Side-chain substitutions in a minibinder for a plant PB1 domain

This site posed a mixed chemical problem. Its strands and neighboring loops set lysines and arginines right beside nonpolar side chains, so a binder had to accommodate charge and greasy surface together. The target was a PB1 domain-containing protein from Lamiales, and the binder was a 70-residue helical miniprotein.

Target sequence: MERHNSNLNNGNKVKLLCSYGGKILSRPTDHQLTYVGGDTKILAVDRTVKFSEIAAKLNSLCNRNDSSEISLKYQLPGEDLDALVSLIDDDDVEHMMVEYERMQRISTKPTRLRIFIFDISGPPLRR

Starting binder: SEDIFEEFLKRFGSSNFKEILIDLFEDYFGGAPPELMQSFVSYFIENSGGEYNFDEFEEIFEEFVKKLNQ

Modelled complex:
């Protein structure tokens, strides 16, 4: 008997946790950076997704108009929220997917790729 | 019970949170049995610092998984 999968096509898709409308704040007790407020939604994309498609899907997910006013960044597994990496073209998407797959191979737990959607004034990127 | 689950959802204020929880249970356990989900909700309420954001949720979920494996 086949197990009930979600409505997403899990066999061929990468699941993204997409956060928007919130802020990155430092927790007073341990100084850990956290993403506070906003919303987080699941988006499934093909491993081979191109930047224009993922950007369009992310805009639609957030109910924003289709404008180039958003900034996309992702979190590498194991890195903190002050080291988010920009997504601006197909090479960035490919690098993101390669890093995600590498971390999944070495991790003993499921690894999730987290994308942040900012207006043009996203958090500082160290690059 | 159901009051605990409803209180949990109310504090997050996001309609998408239940879907995220089910997806996490499917990834870690191969399914989302209602009783196991309720156990996690009870665990989360007892261990939350009150911020109710995704980072806190993820941290507590991973601790819950570790406890089940012990």
């Amino acid at each position: 008997m086949e197990r009930h999968n979600s409505n997403l096509n899990n066999g061929n898709k990468v699941k993204l946790l997409c956060s928007y409308g919130g802020k990155i704040l430092s927790r007073p007790t341990d100084h850990q950076l956290t993403y506070v407020g906003g919303d987080t939604k699941i988006l499934a994309v093909d491993r081979t997704v191109k930047f224009s498609e993922i950007a369009a899907k992310l805009n639609s997910l957030c109910n924003r108009n289709d404008s180039s006013e958003i900034s996309l960044k992702y979190q590498l597994p194991g890195e903190d929220l002050d080291a988010l990496v920009s997504l601006i073209d197909d090479d960035d998407v490919e690098h993101m997917m390669v890093e995600y797959e590498r971390m999944q191979r070495i991790s003993t737990k499921p690894t999730r790729l987290r994308i942040f959607i900012f207006d043009i004034s996203g958090p500082p990127l160290r690059r | 019970s159901e009051d605990i689950f409803e209180e949990f959802l109310k504090r997050f204020g996001s309609s998408n949170f239940k879907e995220i929880l089910i997806d996490l249970f499917e990834d870690y356990f191969g399914g989302a049995p209602p009783e196991l989900m309720q156990s996690f909700v009870s665990y989360f309420i007892e261990n939350s610092g009150g911020e109710y954001n995704f980072d806190e949720f993820e941290e507590i979920f991973e601790e819950f998984v570790k406890k089940l494996n012990q």

All structures and outcomes were computed, not measured, with each effect judged by comparing how a prediction model scored the interfaces. Each variant was built on the best design so far, the incumbent, and compared with it. Residues belong to the binder unless marked as the target's.

At the start, helix 2 laid I20 against target T40 and I42, L24 against target R112, and Y28 against target P110. D23 formed salt bridges with target K15 and R112, and N16 hydrogen-bonded to target D39. On helix 4, F54 rested on target L17, while D55 and E62 paired with target R114 and K109, respectively.

E26D left predicted binding about the same and was not kept. Neither acid made a steady target contact from this helix 2 position, so shortening the side chain probably had little to disturb.

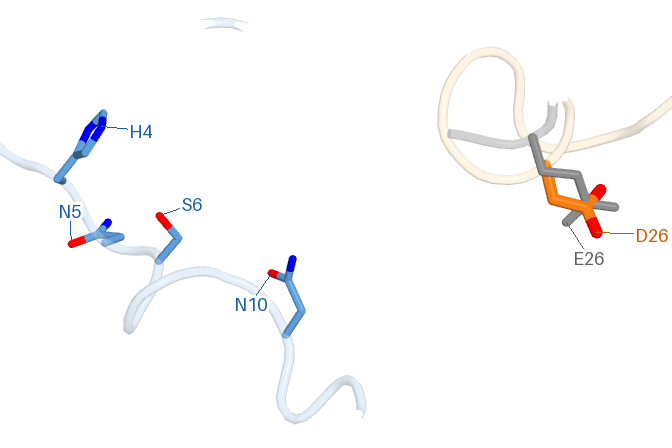
E26D with target H4, N5, S6 and N10, showing the old side chain in gray, the new one in orange and target residues in blue. These views use one predicted model apiece and draw its polar contacts as dashes; the text goes by what most predictions agree on, which may be fewer bonds.

G31D was level with the incumbent by the score. Neither version of this loop residue engaged the target. S14 and F54 gained contacts with target T40, but these brought no evident advantage, and glycine stayed.

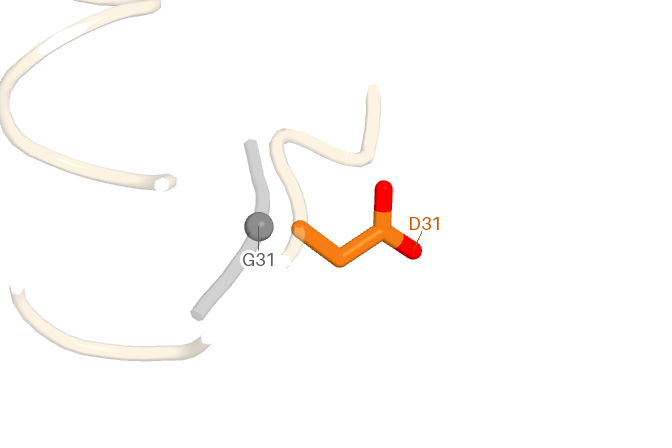
G31D, with no target residue close enough to draw.

E26R/F54S was less likely to bind, by the model, which could not place the variant reliably. E26 had been free of steady contacts, whereas F54 had covered target L17, a job that small, polar serine does poorly. Losing the ring was a plausible cause, but so was adding arginine near a positively charged target, and neither change was tested alone.

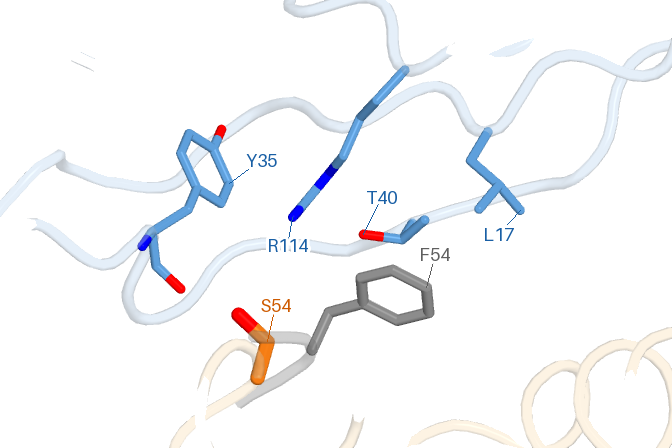
F54S laid onto the earlier design's pose, with target L17, Y35, T40 and R114.

For E59F, the model predicted essentially no change in binding. Although it sat on helix 4, the new ring found no lasting partner on the target, just as the glutamate had found none. It was not adopted.

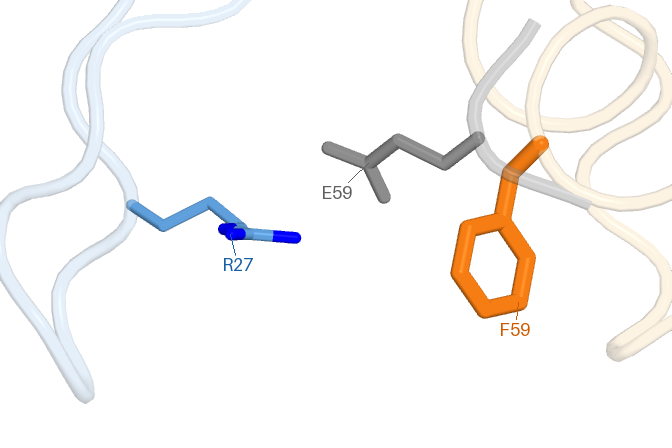
E59F with target R27.

D27V was predicted to diminish binding and yielded no dependable binding geometry. On helix 2, the aspartate had lain against target P110 and formed a salt bridge with target R112. Valine cannot pair with a charge and is a poor helix former, and either drawback could have contributed.

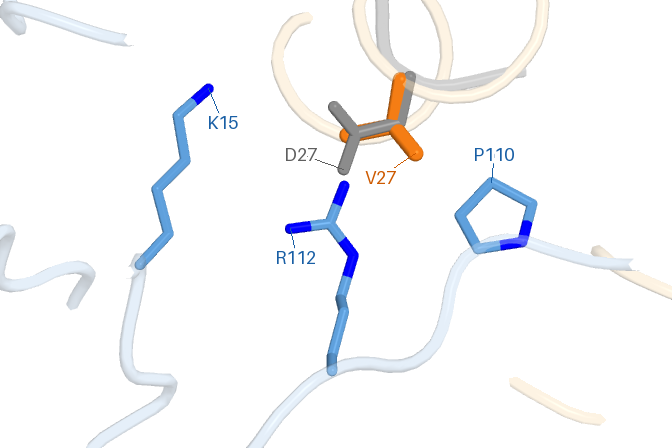
D27V laid onto the earlier design's pose, with target K15, P110 and R112.

G31N was about as likely to bind as the incumbent, by the model. Like aspartate before it, asparagine in this loop made no steady target contact. I20 picked up target L17, yet the starting design remained the incumbent.

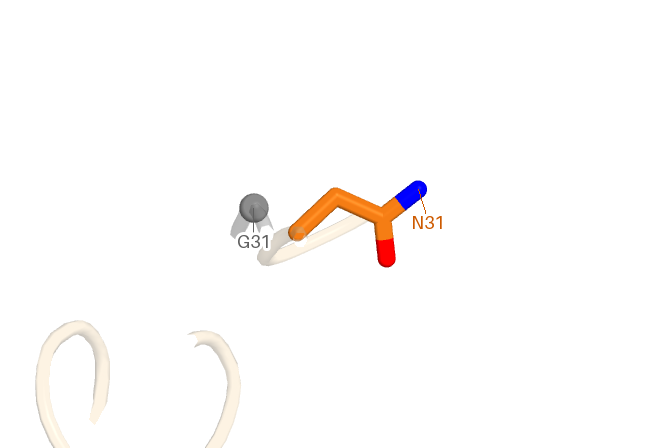
G31N, with no target residue near enough to show.

L24W was superior by the score and became the incumbent. Tryptophan lay against target R112 as leucine had, but its broad, electron-rich ring is well suited to an arginine's flat, charged end, which may explain the gain. I20 also reached target L17 and F54 reached target T40, while E62 lost its contacts with target K109.

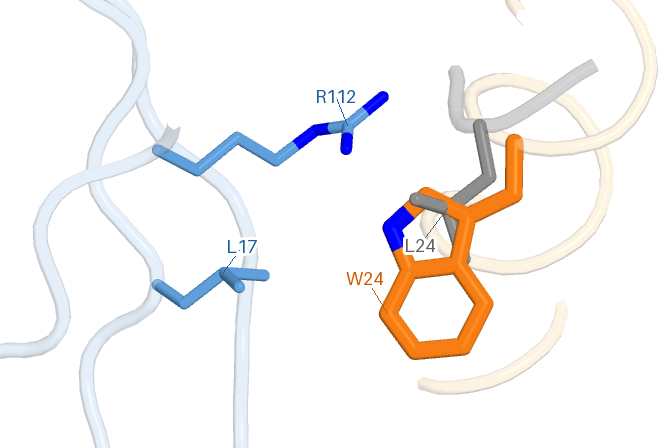
L24W with target L17 and R112.

P33S made no appreciable difference to predicted binding. Neither proline nor serine held a target contact from this loop, which apparently did not need proline's rigidity. The substitution was set aside.

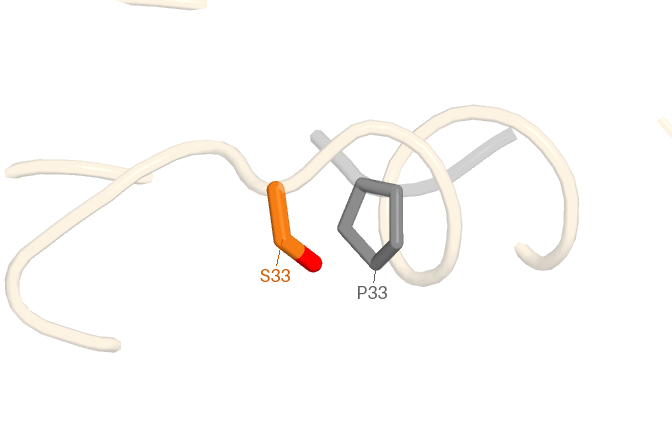
P33S, with no target residue within drawing range.

E62D/K66D was predicted to boost binding greatly, and both substitutions were carried forward. Neither helix 4 residue had a steady contact in the preceding incumbent. Now D62 formed a salt bridge with target R112, and D66 only grazed target K109. That arginine exchanged partners, giving up salt bridges with D23 and D27 while gaining one with E58 and a hydrogen bond from Y28. W24 also extended its contact to target L17. A better arrangement around the arginine and a more negative helix were both plausible benefits, but the credit could not be divided between the substitutions.

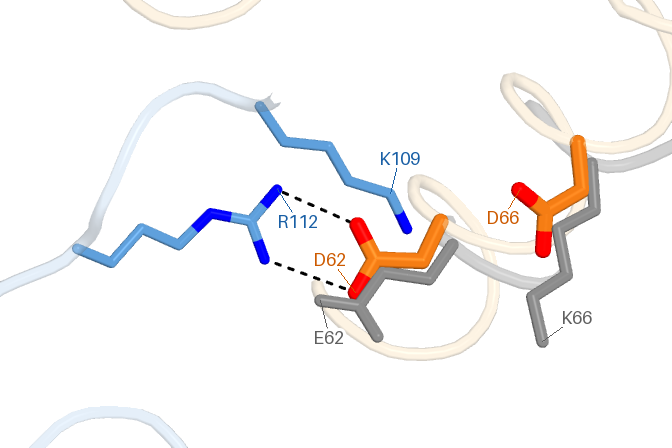
E62D/K66D with target K109 and R112.

With K18Y, the design was more likely to bind, by the model, and it became the new incumbent. Neither residue at this helix 2 position touched the target consistently, although neighboring F17 now settled against target T40. The effect was presumably indirect, perhaps through helix packing or the removal of a positive charge.

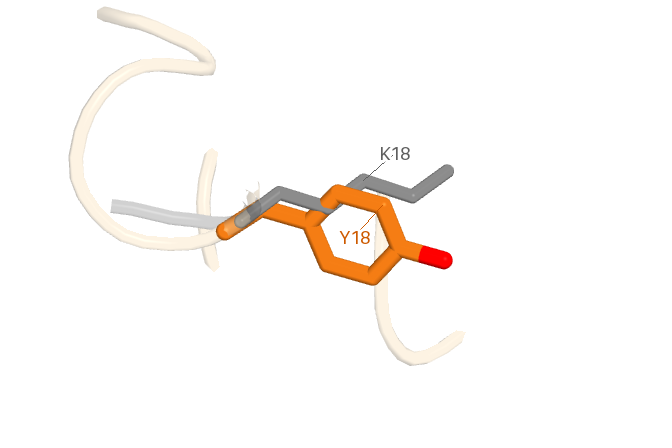
K18Y, with no target residue close enough to draw.

F25L was far inferior by the score. Neither side chain contacted the target steadily, yet the binder shifted its position. N16 lost a hydrogen bond to target Y20, F17 left target T40, and E19 lost a salt bridge with target K41. New contacts from I20 to target K41 and from D23 to target R112 did not compensate. The phenylalanine may have braced helix 2 within the binder in a way the smaller leucine could not.

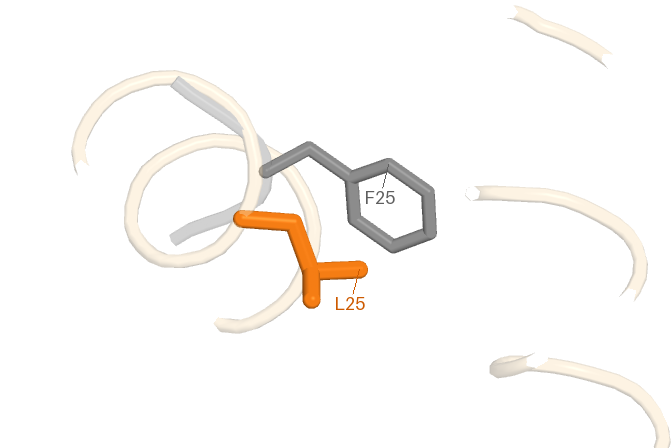
F25L, with no target residue near enough to show.

F17Y left the score roughly unchanged and was not kept. Phenylalanine had rested on target T40, whereas tyrosine merely brushed target D39 and T40. N16 gained contact with that threonine, possibly offsetting the looser fit.

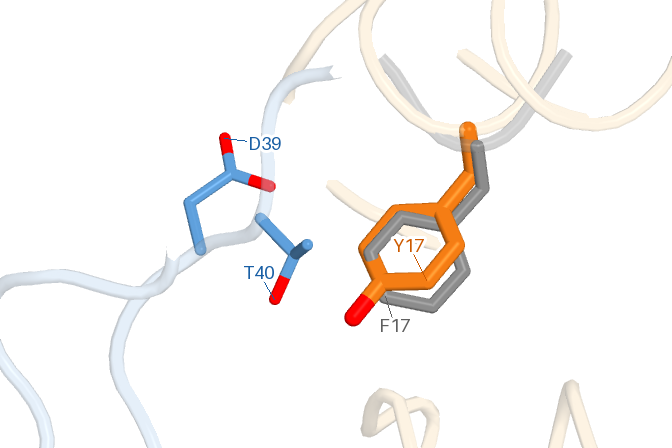
F17Y with target D39 and T40.

E58V was predicted to diminish binding sharply. The glutamate had reached from helix 4 to form a salt bridge with target R112, but the short, uncharged valine scarcely met it. D27 gained a salt bridge with target K15 without rescuing the variant, suggesting that the placement of a charge pair mattered.

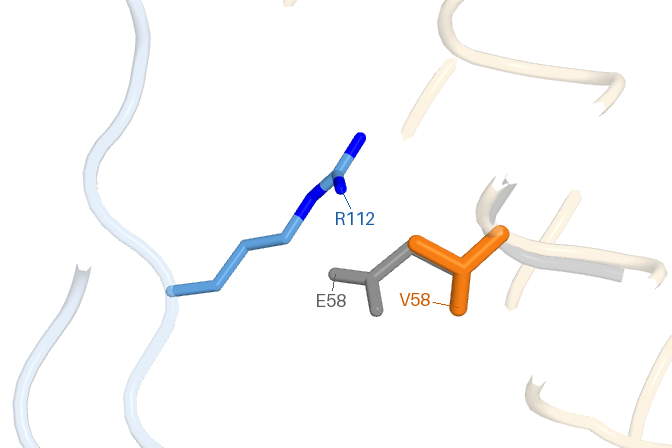
E58V with target R112.

The model rated N16R/D23N much less likely to bind and found no trustworthy placement for it. N16 had hydrogen-bonded to target Y20 and D39 and lain against target K41. D23 had paired with target K15 and touched target I42. Arginine brought bulk and positive charge beside one lysine, while asparagine removed the countercharge for the other. Either could have been responsible.

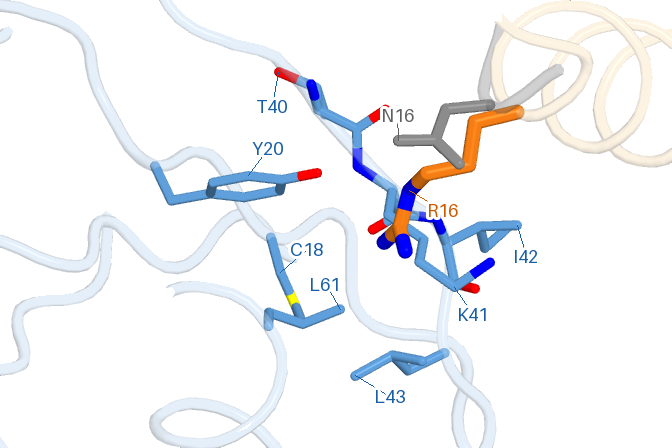
N16R laid onto the earlier design's pose, with target C18, Y20, T40, K41, I42, L43 and L61.

By the score, W24M was greatly inferior. Tryptophan had spanned target L17 and R112, but methionine retained only the arginine. D23 and D27 found new charge partners, while N16, F17 and E19 lost their contacts with target Y20, T40 and K41, respectively. Together with the earlier comparison to leucine, this suggested that the position needed a broad ring, beyond simple hydrophobicity.

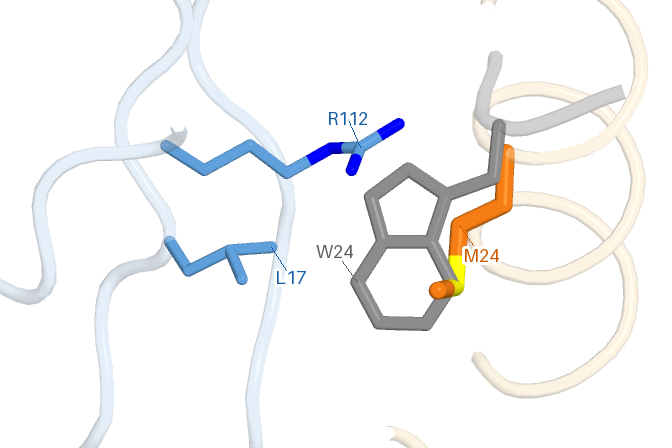
W24M with target L17 and R112.

F17A/Y28I was less likely to bind, by the model. Alanine gave up the contact with target T40, and isoleucine stayed on target P110 but could not supply tyrosine's hydrogen bond to target R112. N16 also lost target Y20, and D27 left target P110. New contacts, including E51 with target V36 and Y52 with the backbone of target G37, did not make up the deficit. Both substitutions removed an interaction, so neither could be singled out.

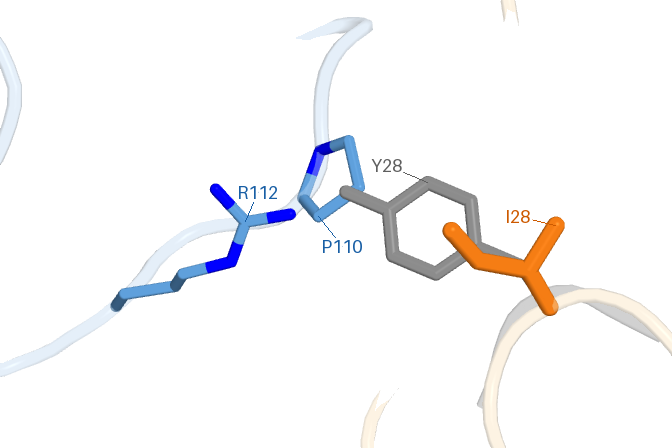
Y28I with target P110 and R112.

Y28H was predicted to diminish binding severely. Histidine, like isoleucine, kept the contact with target P110 but lost the hydrogen bond to target R112, probably because it lacked tyrosine's reach. D27 paired with that arginine instead, while N16 and F17 lost contacts farther along the helix. Covering the proline was apparently only part of tyrosine's job.

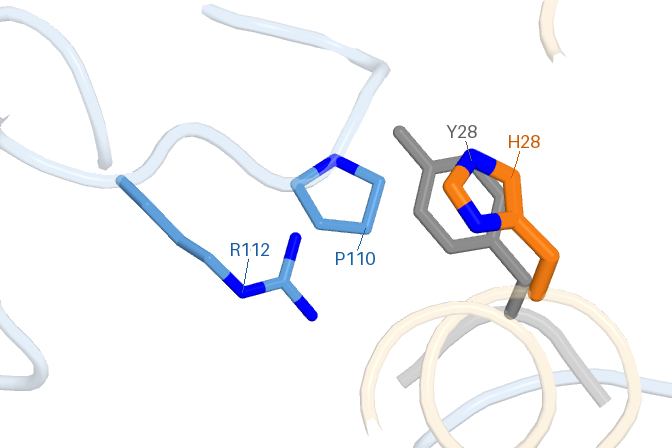
Y28H with target P110 and R112.

The best design overall carried K18Y/L24W/E62D/K66D. It was far superior to the start by the score, and its interface was modelled with confidence.

Final binder: SEDIFEEFLKRFGSSNFYEILIDWFEDYFGGAPPELMQSFVSYFIENSGGEYNFDEFEEIFDEFVDKLNQ

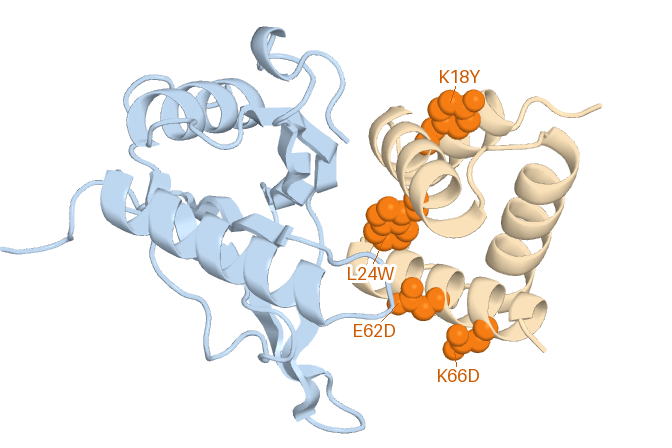
The final complex, with the target in pale blue, the binder in pale orange and side chains that differ from the start as orange spheres.

The predictions favored a binder that surrounded target R112 with complementary chemistry: tryptophan at 24 to lie against it, tyrosine at 28 to hydrogen-bond to it while covering target P110, and acids at 58 and 62 to pair with it. The aspartate at 62 was supported only together with the one at 66. The best design also covered target L17, T40 and I42 with nonpolar F17, I20, W24 and F54. Around that patch, N16 hydrogen-bonded to target Y20 and D39, and E19, D23 and D55 paired with target K41, K15 and R114, respectively, although these roles were not tested individually.

Away from direct contact, the predictions favored tyrosine at 18 and phenylalanine at 25, while the single substitutions at 26, 31, 33 and 59 made little difference. They argued against shrinking the aromatic side chains at 24, 25 and 28, against replacing the acids at 27 or 58 with valine, and, less certainly, against adding positive charge near this already basic surface.